# A helical minibinder against Rhodococcus RuvC

A largely helical protein surface poses a mixed chemical problem: a binder must cover exposed nonpolar side chains while accommodating the charged groups among them. Here that surface belongs to the crossover junction endodeoxyribonuclease RuvC from Rhodococcus. All structures and effects on binding described below come from computational prediction, not from measurement.

Target sequence: MSGAIVGLDPSMGAAGMAILRNPRVVEGRNRPELKTIASQNTGGTISQRALRIGLQGDRIVEALPDRIRLVLVEGMPFRQPKFSGLYQERCALLYSVTRFLARRGIPVIEVSVTTIKYFATGNGQAEKEDVKKAMGELWPNANIHNDNESDALAIATIGAQKLGWYEPELPCHYAPKIDWTGVNG

Starting binder, 70 residues: DRELWDRLSPDLRAFLREMLDMFGRNFRAQQREDRRRGEGNPDALREFRRDVRDFVVIFLAATDRLDRRA

Predicted structure:
């Protein structure tokens, strides 16, 4: 039951991570910890791409807190209209990190972009700025630097709400269409 | 590559199979949509196969790297 909730947006350009801790365990303070894990430019030979993805995976794993109750990740878009190298690289990054977590018995929950937006704003088609504004209002003590951090914070907040750690004051919608298999009281 | 596939651990093979199934479903859905719009690409299957091969190389390298952290 102990351990942090981690919200993760595994982007190749700059991955966002949000870490929330149970307020009843950590001195009652409740400042979200937000991180941006920057990556190198995309492209190059297959070997260069593989190295870049591996290094980003290392950086993400290194940024994780010591004890983790749950990781929530932004999943791949269901509709990807292009066979871009960015899509394949994001898949490789997401699923190598997911497998790393699964092998350690850490529950990993996938959350769609539409669900994140709806949870944060009540609108599944919200703009990134709307999500960032909503997260800043919900977490006034958070120092949100960019869209990746605000998305990660929204993702982590979904997990914290599921576990009953926080009851947000703002209009906060349920996060529909999440498979919570493996997360059990 | 069939020989590479046969040498993967069972859990890694299952994980990879699930991802490849997802890629296949997405590709077929995209192909149906492109035909509906009159935008068919005769090279689409060849390009998809190349992209999947690149993904497998990248994914396995990244996974091997993370496995060594233990």

The binder initially meets the target through its helices 2 and 3. Each variant is made from, and compared with, the best design so far, called the incumbent. Substitutions always refer to the binder.

## Helix 3 and the terminal loop

A61F/A70L is predicted to strengthen binding and becomes the incumbent. In helix 3, A61 only grazes target A50, whereas phenylalanine rests against A50 and L51. In the terminal loop, A70 has no lasting partner, while leucine reaches target F100, R103 and R104. Both substitutions plausibly bury more nonpolar surface, since even arginine offers a hydrocarbon stem, but their contributions cannot be separated.

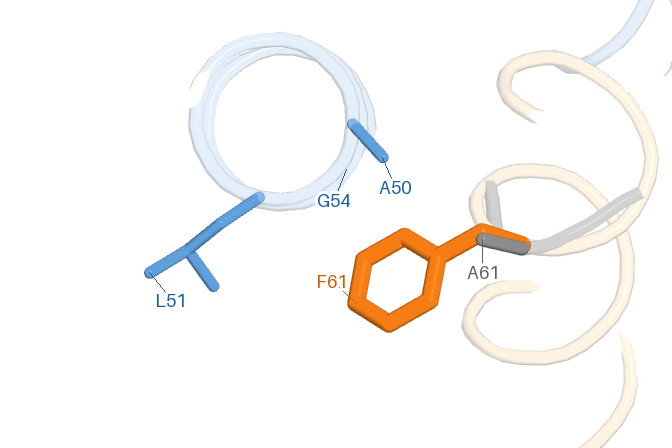
A61F beside target A50, L51 and G54, with the old side chain gray, the new one orange and target residues blue. Each close-up shows one of several predicted models, with close polar atoms joined by dashes; a bond that most other predictions lack is treated as absent in the text.

D51E/F61M comes out behind in the prediction. The longer glutamate in helix 3 still touches target Q88 but loses the aspartate's hydrogen bond to it. Methionine keeps target A50 and gives up L51. Either change, or both, could be responsible.

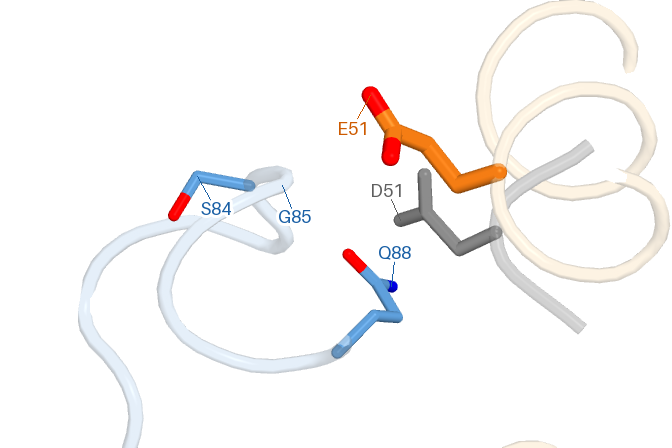
D51E with target S84, G85 and Q88.

With D51N/F59Y, predicted binding is stronger, and this variant takes over as incumbent. Asparagine removes a negative charge and stays against target Q88 without the hydrogen bond, so that bond appears dispensable. Tyrosine, also in helix 3, retains the phenylalanine's partners, target A92, Y95 and S96. In helix 2, binder M19 gains target C91 and binder F23 gains Q88, while other contacts lapse. A subtly better seating is possible, but the contacts offer no clear explanation.

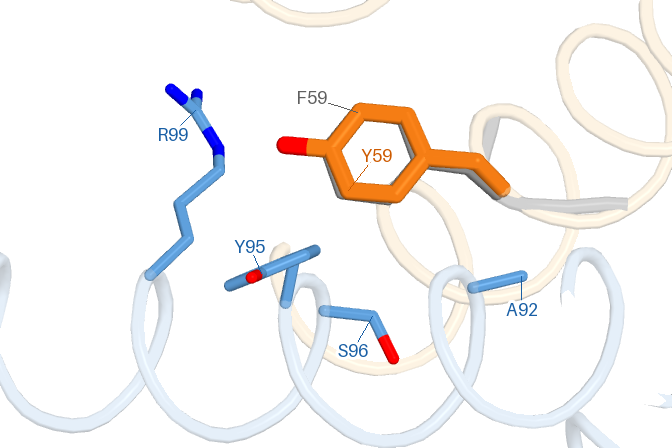
F59Y with target A92, Y95, S96 and R99.

F61W/L70I is predicted to weaken binding. Tryptophan preserves contact with target A50 and L51 and adds a hydrogen bond to the A50 backbone. Isoleucine, branched closer to the main chain than leucine, keeps target F100 and R103 but misses R104. An added hydrogen bond thus does not guarantee a better design.

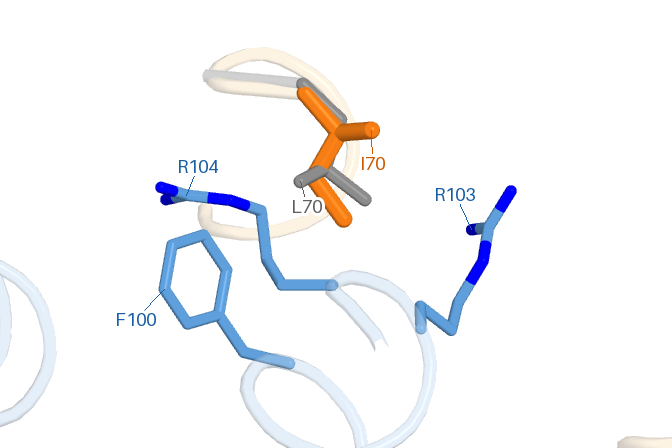
L70I with target F100, R103 and R104.

T63N/R69L is predicted to destabilize the complex severely. Near the end of helix 3, asparagine turns the threonine's faint contacts into closer contact with target S96 and a hydrogen bond to R99. Leucine, however, cannot reproduce the salt bridges from R69 to target D58 and E62, and touches only D58. Depriving these carboxylates of a positive partner is the likelier cost.

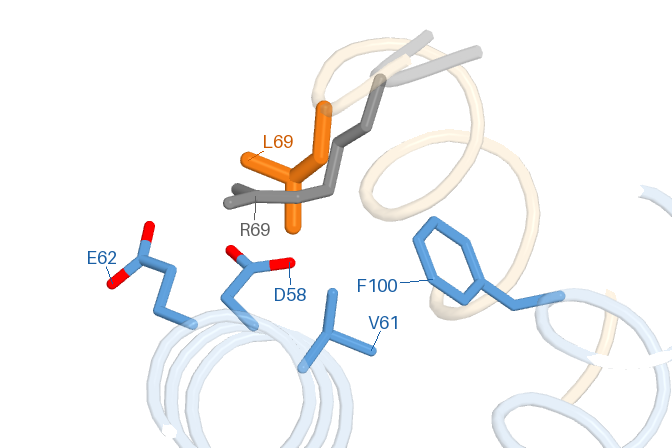
R69L with target D58, V61, E62 and F100.

## The middle of helix 3 and neighboring helix 2

I58L/F61S leaves predicted binding about the same, and the incumbent stays. Like isoleucine, leucine lies against target I46, A50 and I53, although it exchanges A92 for R49. Serine loses target L51 and scarcely reaches A50. Either the ring at binder position 61 matters little, or other changes compensate for its removal.

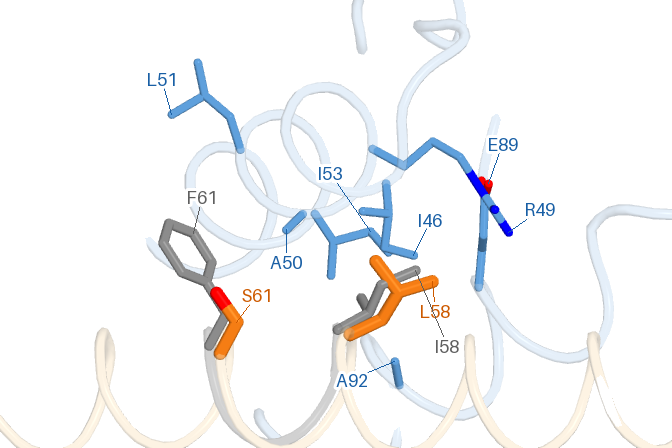
I58L/F61S with target I46, R49, A50, L51, I53 and A92.

Predicted binding is weaker for I58Y/Y59L. Tyrosine at position 58 spreads to target Q88 and E89 and hydrogen-bonds to R49, but loses A92. Leucine at position 59 keeps target A92 and S96 and loses Y95. The new ring may be too bulky for its site, or the aromatic contact with Y95 may be missed.

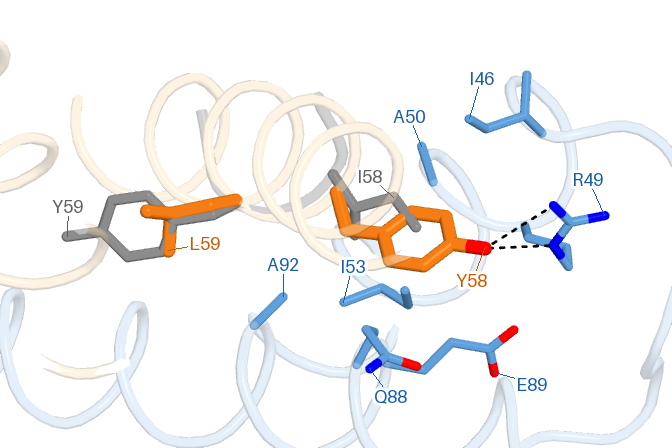
I58Y/Y59L with target I46, R49, A50, I53, Q88, E89 and A92.

Y59F/F61H also falls behind in the prediction. The restored phenylalanine touches target A92, Y95 and S96 just as tyrosine does, while the more polar histidine keeps A50 but loses L51. Since serine at position 61 is tolerated alongside I58L, the result hints that the tyrosine hydroxyl is useful, although no hydrogen bond to the target accounts for it.

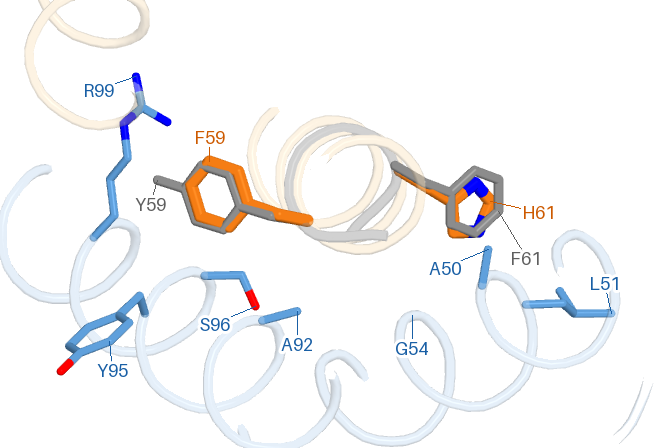
Y59F/F61H with target A50, L51, A92, Y95 and S96.

F15Q/F23V, both in helix 2, is predicted to weaken binding. Glutamine trades the ring's contact with target Y95 for a hydrogen bond to that residue's backbone and a contact with R99. Where F23 covers target Y87, Q88 and C91, the short valine only brushes Y87 and C91. Reduced nonpolar coverage is a reasonable explanation.

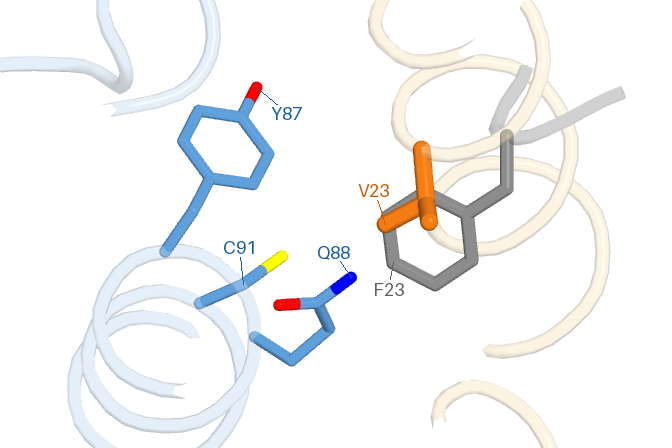
F23V with target Y87, Q88 and C91.

For F55S/Y59I, predicted binding is far weaker, and the binder can no longer be placed reliably. In the incumbent, F55 covers target Q88, C91 and A92, and Y59 continues that cover one helical turn later. Removing both rings probably hollows out the center of the interface, though the new contacts cannot be read.

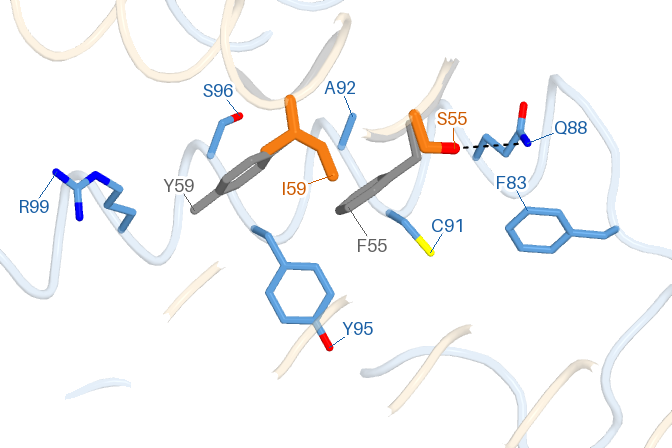
F55S/Y59I with target Q88, C91, A92, Y95 and S96.

D54L/F55L comes out far behind in the prediction. Leucine at position 54 touches target I46 and Q88 but forfeits the aspartate's salt bridge to R49. Leucine at position 55 retains all the phenylalanine's partners. The lost charge pair is the more visible cause, although the smaller side chain at 55 may also fit less snugly.

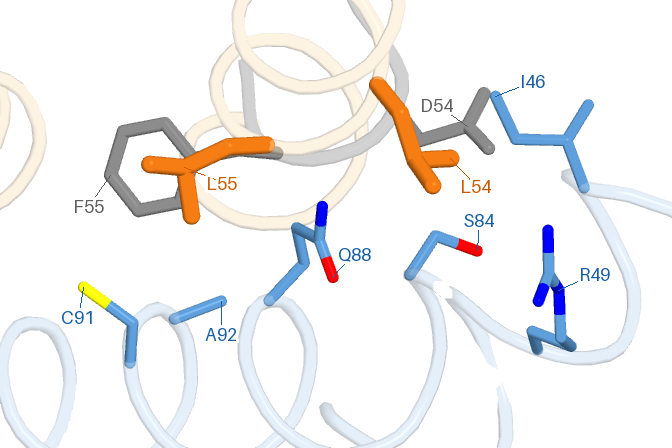
D54L/F55L with target I46, R49, Q88, C91 and A92.

## The flanks of the interface

L12Y/R65E is predicted to destabilize the complex greatly, leaving its arrangement uncertain. In the incumbent, L12 of helix 2 leans on target R99, while R65 of helix 3 lies over target G54 and pairs with D58. Glutamate would put a negative charge beside that aspartate. Repulsion is a plausible cause, but the bulkier tyrosine may contribute.

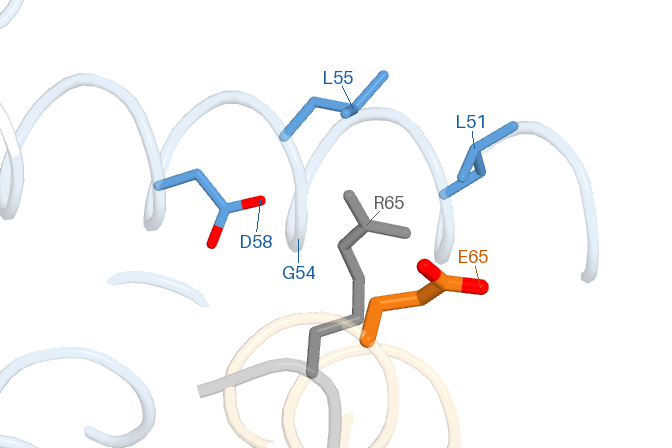
R65E with target L51, G54, L55 and D58.

With M19W/R65Q, predicted binding is weaker. Tryptophan keeps target Y95 but loses the methionine's contact with C91, as does nearby binder F23. Glutamine stays over target G54 and replaces the salt bridge to D58 with a neutral hydrogen bond. The smaller penalty than in the R65E variant fits a preference for positive charge, though the accompanying substitutions differ.

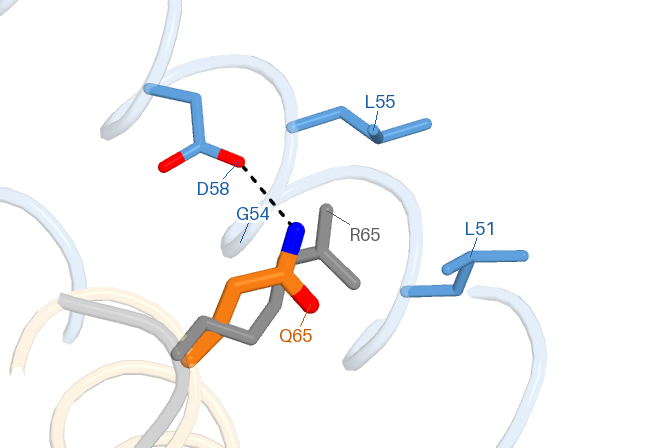
R65Q with target L51, G54, L55 and D58.

F55N/L70W comes out behind in the prediction. Asparagine hydrogen-bonds to the backbone of target Q88 but abandons C91 and A92. Tryptophan keeps target F100, loses R103 and swings toward V61 and E62, hydrogen-bonding to D58 and, through the backbone, to R104. Binder R69 meanwhile loses its close fit against target V61 and E62. The new polar bonds apparently fail to repay the lost packing.

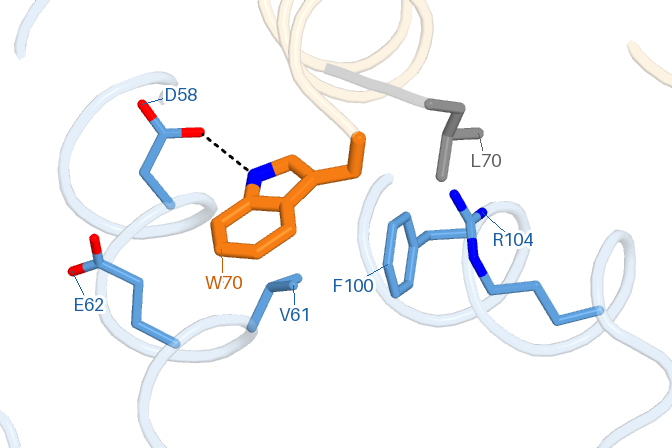
L70W with target D58, V61, E62, F100 and R104, the old binder superimposed on the new pose.

D54V/R69F is predicted to weaken binding sharply. Valine touches target I46 and Q88, and phenylalanine lies against V61, E62 and F100, but the salt bridges these positions made to R49, D58 and E62 disappear. Together with the D54L and R69L variants, this suggests that nonpolar contact is a poor replacement for these charge pairs.

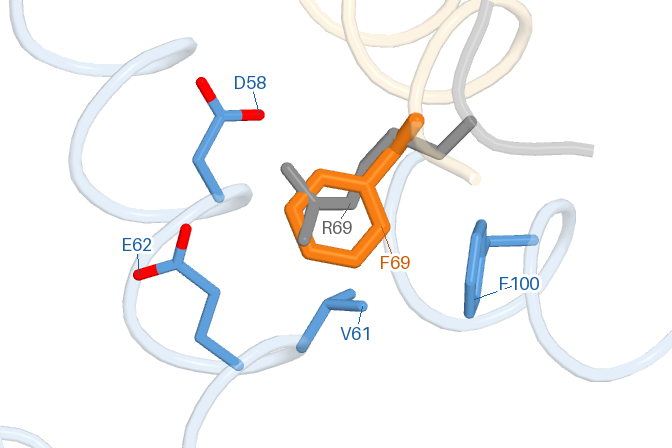
R69F with target D58, V61, E62 and F100.

## What the target wants from a binder

The best design overall carries D51N/F59Y/A61F/A70L and comes out far ahead of the start in the prediction, with a confidently modelled interface.

Final binder: DRELWDRLSPDLRAFLREMLDMFGRNFRAQQREDRRRGEGNPDALREFRRNVRDFVVIYLFATDRLDRRL

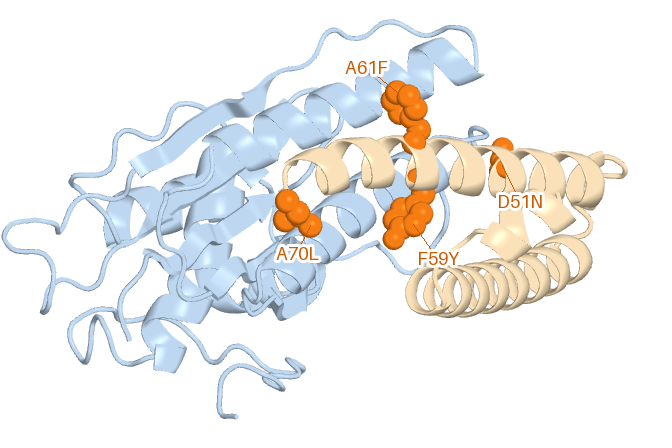
The whole final complex, with the target pale blue, the binder pale orange and side chains that differ from the start as orange spheres.

Because substitutions come in pairs, preferences at single positions remain inferences. The predictions favor a nonpolar center, with binder F55 and Y59 covering the target helix from Q88 to S96, and F15, M19 and F23 extending the cover from helix 2. They favor isoleucine or perhaps leucine at binder position 58, against target I46, A50 and I53, and leucine at 70, against target F100, R103 and R104. Asparagine suits binder position 51. Phenylalanine is retained at 61, although a ring there may not be essential.

Around this center, the predictions favor complementary charges: binder D54 opposite target R49, binder R65 opposite target D58, and binder R69 opposite target D58 and E62. Binder D11 and D67, which pair with target arginines, and the nonpolar L66 also contribute contacts but are never varied. The changes to avoid are shrinking the central aromatic side chains, neutralizing or reversing the charges at binder positions 54, 65 and 69, and giving up nonpolar fit for an extra hydrogen bond.